Our target is CobS, a subunit of the cobaltochelatase that inserts cobalt during vitamin B12 synthesis; the sequence here may be just one domain of it.

Here is the target: MIKVAALTRKGFIAGDISSVMSPRTVIHWAENSQIFKDVGYSFRVTFLNKCDDVEKNTIAEYYQRCFGEDLPESLINIQI

And here is the starting binder, an antibody Fv: VH: QVQLQESGAEVMKPGASVKISCKATGYTFTDYDMEWVKQRPGHGLEWIGEIIVVVGKTYYNEKFKGKATFTADTSSNTAYMQLSSLTSEDSAVYYCARDRHVLDYWGQGTTLTVSS VL: DIELTQSPATLSVTPGDSVSLSCRASQSIESYLHWYQQKSHESPRLLIKYAKVLQSGIPSRFSGSGSGTDFTLSINSVETEDFGMYFCQQDYSTPITFGGGTKLEIK

Predicted structure:
């Protein structure tokens, strides 16, 4: 989780994304992961869903790089 | 386009309960969190808490635990805050605000007056 | 709880002046500080996010700087529509907290 937050910070500084995971967000993600028993789903509902649509693939790639799993939105050309 | 429409002003007696609504339009309601903020003259802005709309998970400022209760109705795109056991200290303007990692859109505010 | 202290409490200026508003945190909040404007009888409006990033639709005369504990909102050439209250806010940690505000008023 901390590595994903660091990647969002780097992406924000580089101008690639407009959202950054705060310590508060990381704590919420960790708590929700325990409640829902699904780290990827909890990342989506805690952080990714609130990001700009055009940035979601980039942010989902940060998750995949750290956890080795795809998120539903990293697979989506299916959209909402 | 994004709009948060709160319910109208309320005048209540001490000991009563009130439920303030916040209807969201112009965005996907379940994608974002909803924050609640209290404003009194001379006391600034106080964060009451938040709800993760899609799952109904709530977080409360300890100062408001037991005072405020958040719910959301995804079929009507409306968030609710109930305030219980009202006292004169609860007289304030109450805002809902959309959390898109920052509080980017705010409701117009609901004025609550609690008087005996 | 992280306390945010804004100064000055009131700043009286003439349109066209340039001003700076201060926000100090009781501990490091890195760059997780946001600025809001609230005009009389209105709800707050987001101006600056993450200390330095201008929100979409906000005039470029607004800018933000700082990190850690010391933050500044700057307005270059104040316009008549800029008078009102300015609040800083942190979401580094729970609970979310706001500064006490700076009133920008016409001299």
């Amino acid at each position: 989780m901390i590595k994903v937050a660091a990647l969002t910070r780097k992406g924000f500084i580089a101008g690639d994304i407009s959202s950054v995971m705060s310590p508060r967000t990381v704590i919420h993600w960790a708590e929700n992961s325990q409640i829902f028993k699904d780290v990827g789903y909890s990342f989506r509902v805690t952080f990714l869903n609130k990001c700009d649509d055009v940035e979601k693939n980039t942010i989902a790639e940060y998750y995949q790089r750290c956890f080795g799993e795809d998120l539903p939105e990293s697979l989506i050309n299916i959209q909402i | 386009q994004v709009q948060l429409q709160e319910s109208g002003a309320e005048v209540m007696k001490p000991g009563a309960s009130v439920k303030i609504s916040c209807k969201a339009t112009g965005y996907t309601f379940t994608d974002y969190d909803m924050e609640w903020v209290k404003q009194r003259p001379g006391h600034g802005l106080e964060w009451i808490g938040e709800i993760i709309v899609v799952v109904g998970k709530t977080y409360y400022n300890e100062k408001f635990k037991g005072k405020a209760t958040f719910t959301a109705d995804t079929s009507s795109n409306t968030a609710y805050m109930q305030l219980s056991s009202l006292t004169s200290e609860d007289s304030a303007v109450y805002y809902c605000a959309r959390d898109r990692h920052v509080l980017d859109y705010w409701g117009q505010g609901t004025t609550l007056t609690v008087s005996s | 709880d992280i306390e945010l202290t804004q100064s000055p409490a009131t700043l009286s200026v003439t349109p066209g002046d340039s001003v700076s508003l201060s926000c100090r945190a009781s501990q490091s909040i890195e760059s997780y500080l946001h600025w809001y404007q609230q005009k009389s009888h209105e709800s707050p409006r987001l101006l600056i996010k993450y200390a330095k990033v201008l929100q979409s639709g906000i005039p470029s005369r607004f800018s933000g700087s700082g990190s850690g504990t010391d933050f500044t909102l700057s307005i270059n050439s104040v316009e008549t529509e800029d008078f009102g209250m300015y609040f800083c806010q942190q979401d580094y940690s729970t609970p979310i907290t706001f500064g006490g505000g700076t009133k920008l008023e016409i001299k």

The site is mostly helical, with a loop from Ser18 to Ser22. It offers positive charges at Arg9, Arg24 and Lys50, and nonpolar surface at Phe12, Ile35, Phe36 and Val45. Heavy-chain residues carry the prefix H:, light-chain residues L:, and target residues none, with numbering sequential along each chain. Every structure and binding outcome we discuss is a computed prediction, not a measurement. Each round makes substitutions in the best design so far, the incumbent.

We begin with H:Y59H/L:Y32V/L:Y50K. H:Tyr59 rests on His28 and hydrogen-bonds to Asn32, while the two light-chain tyrosines cover the loop and bond to its backbone. If these substitutions are made, binding is likely to be comparable, so the starting design stays. The light chain loses both bonds and much of that packing. But H:His59 bonds to Glu31, and other heavy-chain residues find new contacts with Arg24 and His28, which may compensate.

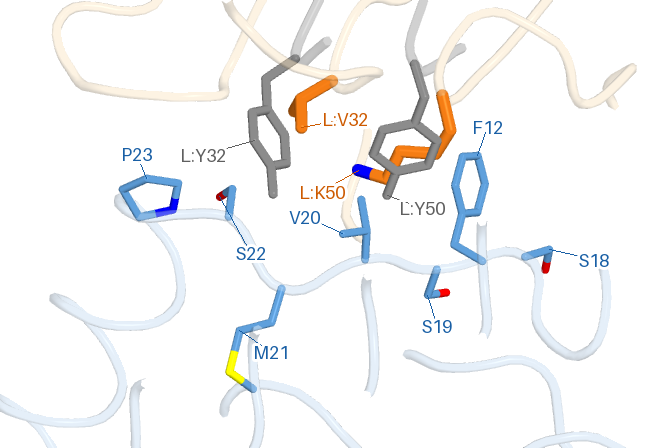
L:Y32V/L:Y50K beside Phe12 and Ser18 to Pro23, with old side chains gray, new ones orange and target residues blue. Only one of the repeated predictions is pictured each time, with dashes for its possible hydrogen bonds; only those that persist from model to model count as bonds in the text.

Next is H:H101D. This histidine lies against Ser19, Phe47 and Lys50 and bonds to the Phe47 backbone. The variant looks like a worse binder in the prediction, and we drop it. No reliable pose emerges, so we cannot read new contacts. Perhaps a partly enclosed spot tolerates a carboxylate poorly, even with a lysine nearby.

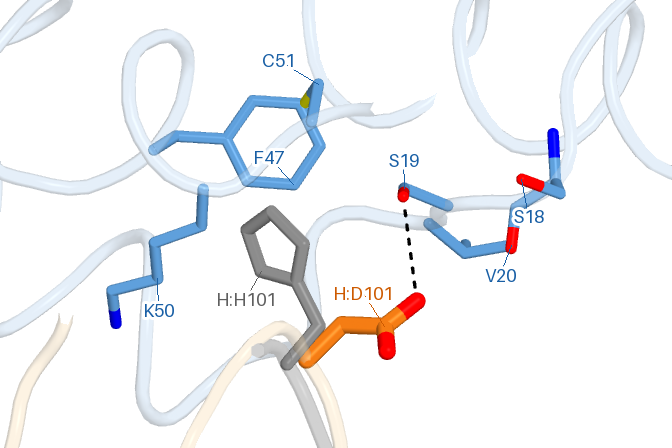
H:H101D near Ser19, Phe47 and Lys50.

Now take L:T94D, where the threonine only grazes Arg24 and His28. With this substitution the binder is expected to bind more tightly, and it becomes the incumbent. The aspartate packs against Arg24, forms a salt bridge with it and hydrogen-bonds to His28. H:Asp99 gives up its own bridge to Arg24, but putting a nearly idle position to work apparently outweighs that.

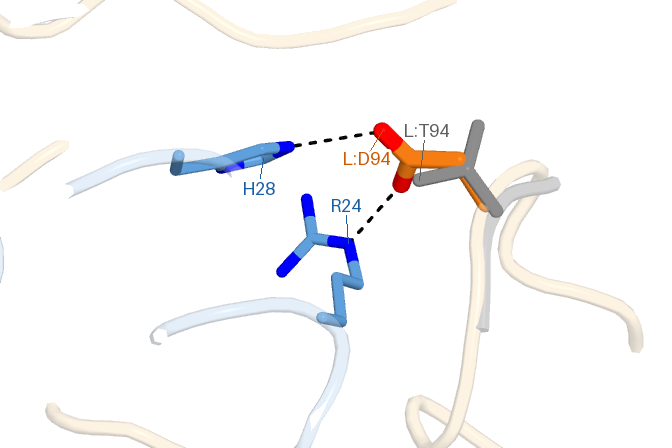
L:T94D with Arg24 and His28.

We turn to H:Y32F/H:V54I, whose original residues lean on Lys50 and Val45 respectively. The pair is predicted to leave affinity about the same, and the incumbent stays. Both replacements keep those partners, suggesting that neither the lost hydroxyl nor the added carbon matters much.

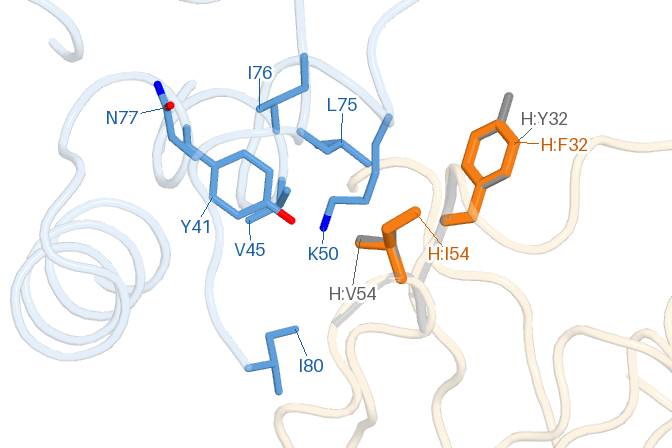
H:Y32F/H:V54I near Lys50, Val45 and Tyr41.

H:D31E lengthens an aspartate that, in the incumbent, just brushes Asn49 and Lys50. Taken alone, this variant may well bind as tightly as the incumbent, according to the model, and we leave it behind. The glutamate comes near Asp53, a like charge, at no evident cost, perhaps because this edge of the interface is loose.

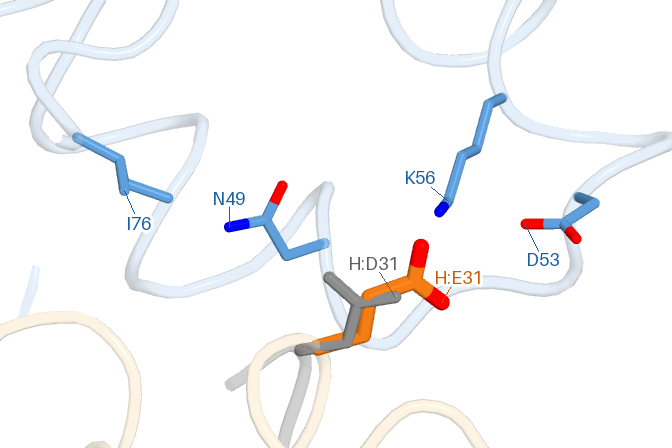
H:D31E among Asn49, Asp53 and Lys56.

Then comes L:Y92V/L:D94E. L:Tyr92 packs on Pro23 and shares a backbone hydrogen bond with Arg24, while L:Asp94 holds Arg24 and His28. If both are replaced, predicted binding is poorer, so we keep the originals. All those contacts survive, and L:Asp91 even adds a bond to Arg24. The contacts do not explain the decline, and we cannot assign it to either substitution.

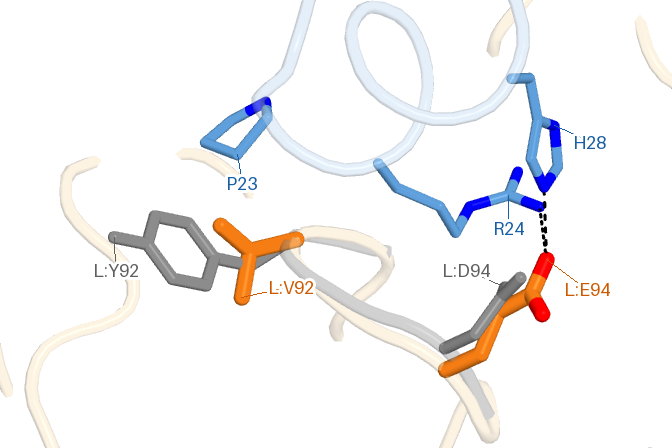
L:Y92V/L:D94E around Pro23, Arg24 and His28.

L:I96E replaces an isoleucine that rests against Arg24. In the model, this variant looks like neither a better nor a worse binder, and the isoleucine stays. The glutamate keeps the packing and adds a salt bridge. Arg24 already has acidic partners, so another may only just repay the cost of shedding its water.

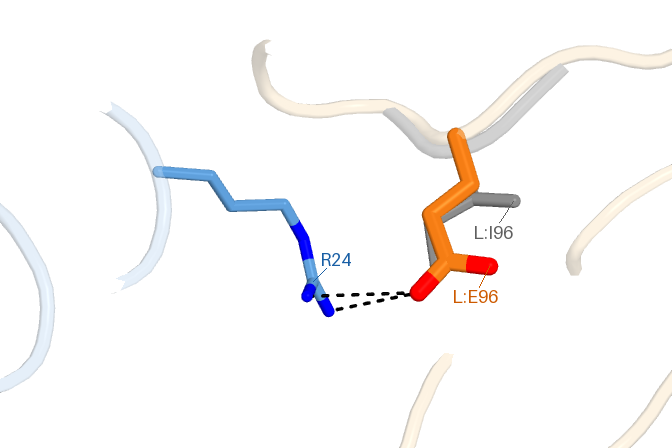
L:I96E beside Arg24.

With L:Y32R/L:Y50D we revisit the light-chain tyrosines. L:Tyr32 covers Val20, Ser22 and Pro23 and bonds to the Met21 backbone; L:Tyr50 covers Phe12 and Val20 and bonds to the Val20 backbone. With this pair, the binder is expected to bind less tightly, and we discard it. The arginine touches only Ser22, the aspartate only Phe12, and L:Val53 loses Phe12. Round one also removed these rings, but here no new contacts appear elsewhere, which may be the difference.

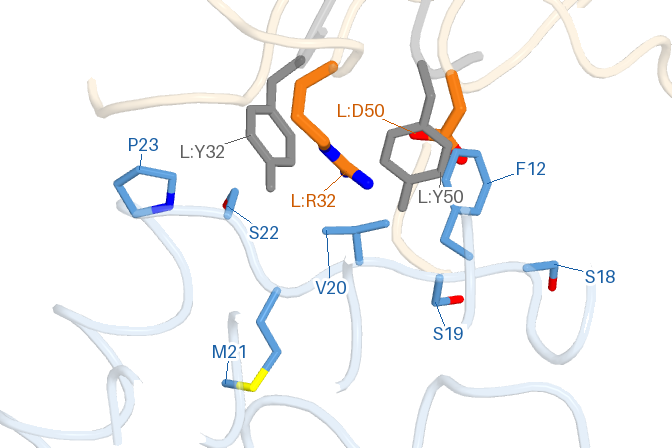
L:Y32R/L:Y50D against Phe12 and the loop from Ser18 to Pro23.

Our next round is H:D33S/H:K57R/L:S31D. H:Asp33 packs against Lys50 and forms a salt bridge with it, H:Lys57 lies on Ile35, and L:Ser31 has no steady partner. The combination boosts predicted affinity, and we carry all three forward. H:Arg57 keeps Ile35 while its guanidinium bridges to Glu31 and bonds to Asn32. L:Asp31 pairs with Arg9, which also gains a bond from L:Tyr32. H:Ser33 hydrogen-bonds to Lys50, and H:Glu50 picks up a bridge to that lysine. Broader charge pairing is a plausible reason, though no single substitution can claim the credit.

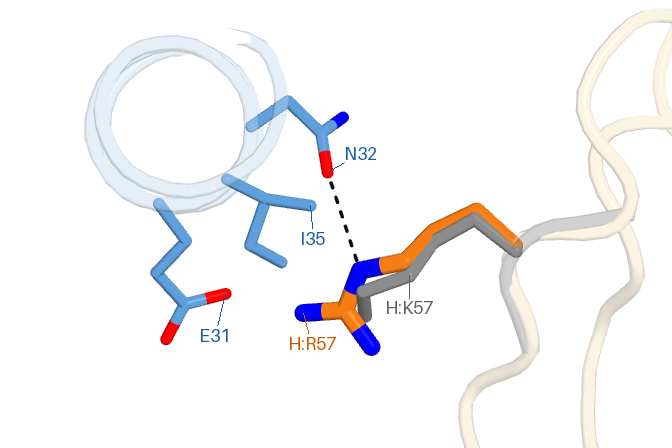
H:K57R with Glu31, Asn32 and Ile35.

Consider L:D94P, at the aspartate that engages Arg24 and His28. Taken alone, this variant is predicted to bind far less tightly than the incumbent, and it is dropped. Proline still touches Arg24 but can make neither polar interaction. H:Glu50 bonds to His28 and loses Lys50, and L:Tyr50 loses its bond to Val20. The missing carboxylate probably matters, and proline may also distort the binder's loop.

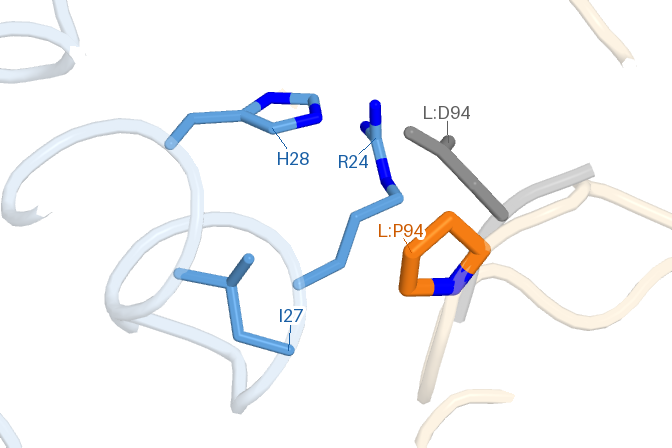
L:D94P near Arg24, Ile27 and His28.

In H:V55N/L:D91N, the valine sits on Phe36 and Tyr41, while the aspartate hardly reaches Ser22 and Arg24. If we make these changes, binding is likely to be comparable, so the incumbent holds. H:Asn55 keeps Phe36 and exchanges Tyr41 for a hydrogen bond to Asn32, plausibly an even trade. L:Asn91 remains marginal.

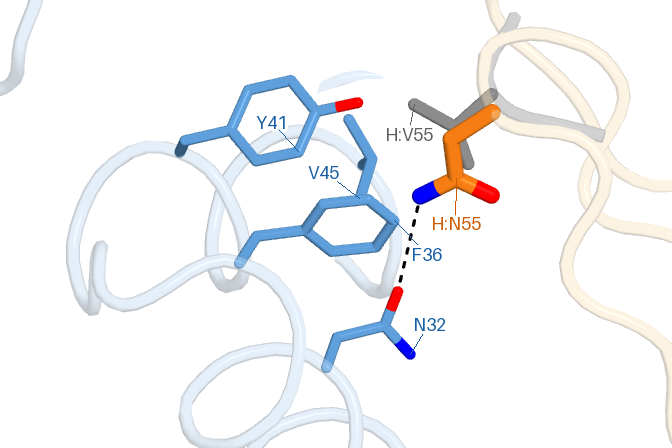
H:V55N among Asn32, Phe36, Tyr41 and Val45.

Now we try L:D31E/L:Y50F/L:V53L. L:Asp31 pairs with Arg9, L:Val53 touches Phe12, and L:Tyr50 spans Phe12, Ser19 and Val20, bonding to the Val20 backbone. This variant looks like a worse binder in the prediction and is set aside. Glutamate and leucine keep their partners, but phenylalanine, lacking the hydroxyl, retains only Phe12. That uncompensated loss of grip on the loop is the likeliest cause, although it is not tested alone.

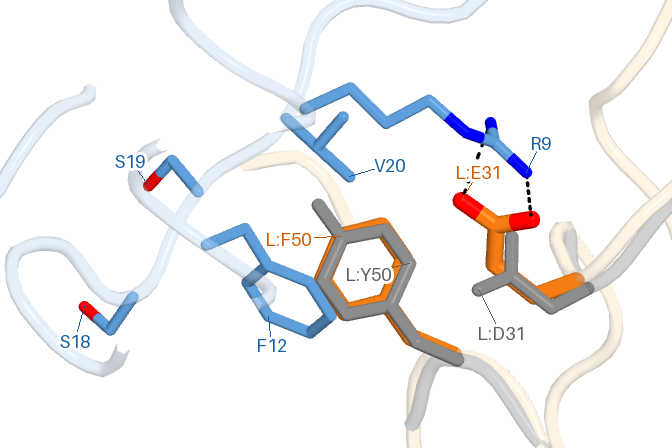
L:D31E/L:Y50F near Arg9, Phe12, Ser19 and Val20.

On to H:H101N/L:I96L. The histidine contacts Ser19, Phe47, Lys50 and Cys51, with its bond to the Phe47 backbone, and the isoleucine contacts Arg24. With this pair, the binder is expected to bind about as tightly, and neither is adopted. Leucine stays on Arg24. Asparagine loses Cys51 and the bond but keeps the other packing, and L:Asp91 gains a bond to Ser22. A neutral amide seems acceptable where the similarly shaped aspartate fares poorly.

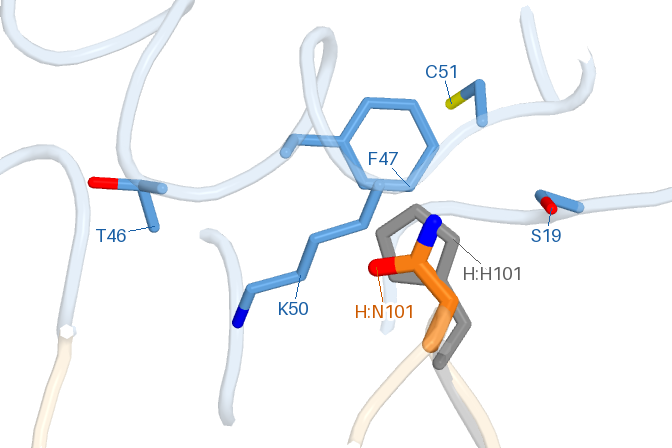
H:H101N with Ser19, Phe47, Lys50 and Cys51.

H:R100S/H:H101N changes that same histidine along with its neighbour, an arginine that now only skims Lys50, Cys51 and Asp52. This pair raises predicted affinity and gives us a new incumbent. H:Asn101 packs as in the previous round, H:Ser100 makes little contact, H:Asp31 settles on Asn49, and L:Asp91 again bonds to Ser22. Removing a bulky positive charge near Lys50 may help, but the serine is never tested by itself.

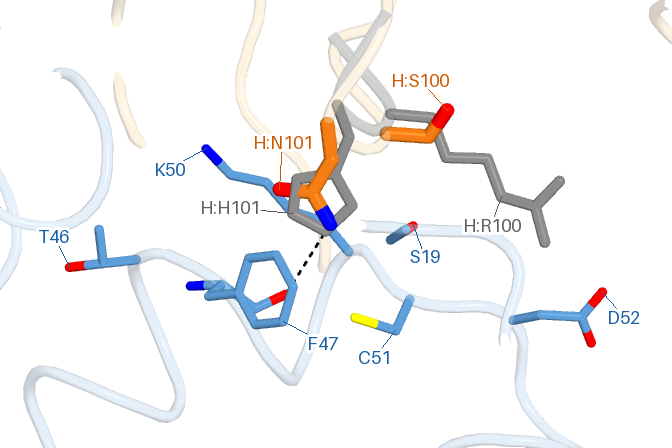
H:R100S/H:H101N near Ser19, Phe47, Lys50 and Asp52.

We come to H:S33H/L:V53I/L:D94P. The serine bonds to Lys50, the valine touches Phe12, and the aspartate holds Arg24 and His28. Taken together, these changes may well weaken binding, the model suggests, and the incumbent stands. H:His33 keeps the Lys50 bond, packs on Thr46 and Lys50 and bonds to the Val45 backbone, while L:Ile53 stays on Phe12. But proline again forfeits both polar interactions, and H:Glu50 again loses Lys50. Given its earlier showing, the proline probably masks whatever the histidine offers.

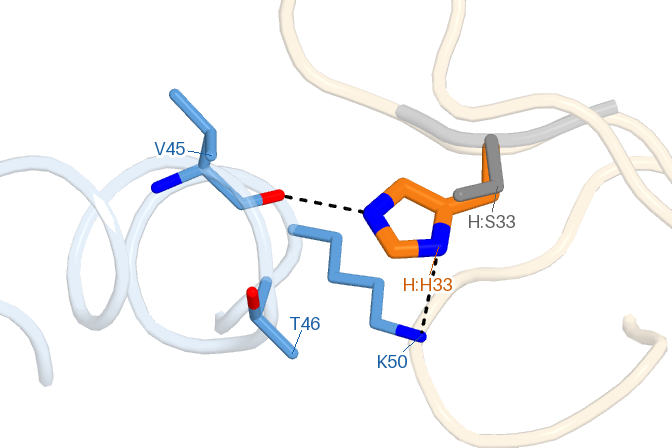
H:S33H with Val45, Thr46 and Lys50.

So the best design carries H:D33S/H:K57R/H:R100S/H:H101N and L:S31D/L:T94D. It is predicted to bind far better than the start, with a confidently modelled interface.

Here is its sequence: VH: QVQLQESGAEVMKPGASVKISCKATGYTFTDYSMEWVKQRPGHGLEWIGEIIVVVGRTYYNEKFKGKATFTADTSSNTAYMQLSSLTSEDSAVYYCARDSNVLDYWGQGTTLTVSS VL: DIELTQSPATLSVTPGDSVSLSCRASQSIEDYLHWYQQKSHESPRLLIKYAKVLQSGIPSRFSGSGSGTDFTLSINSVETEDFGMYFCQQDYSDPITFGGGTKLEIK

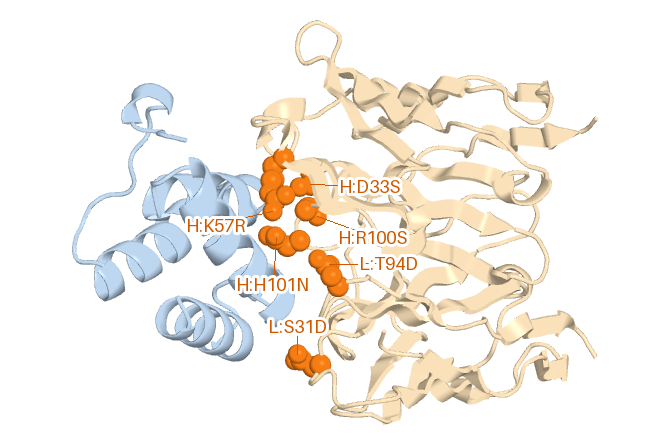
The final complex, with the target pale blue, the binder pale orange and side chains that differ from the start as orange spheres.

What does this target want? The predictions favor well-placed acids facing its positive charges. The clearest case is aspartate at L:94, serving both Arg24 and His28. In the best design, H:Glu50 bridges Arg24 and Lys50, H:Asp99 pairs with Lys50, and L:Asp31 meets Arg9. Arginine at H:57 complements the acidic Glu31 while reaching Asn32 and Ile35.

They also favor keeping tyrosines at L:32 and L:50, whose rings cover the loop and whose hydroxyls can bond to its backbone, and at L:92 over Pro23. Modest nonpolar side chains at H:54, H:55 and L:53 suit Val45, Phe36 and Phe12, with some latitude. Near Lys50, small neutral residues fare well together: serine at H:33 and H:100, and asparagine at H:101.

The predictions argue against proline at L:94, aspartate at H:101, and giving up the loop contacts without a gain elsewhere. And more acid is not automatically better: an extra salt bridge to an already well-served Arg24 brings no predicted benefit.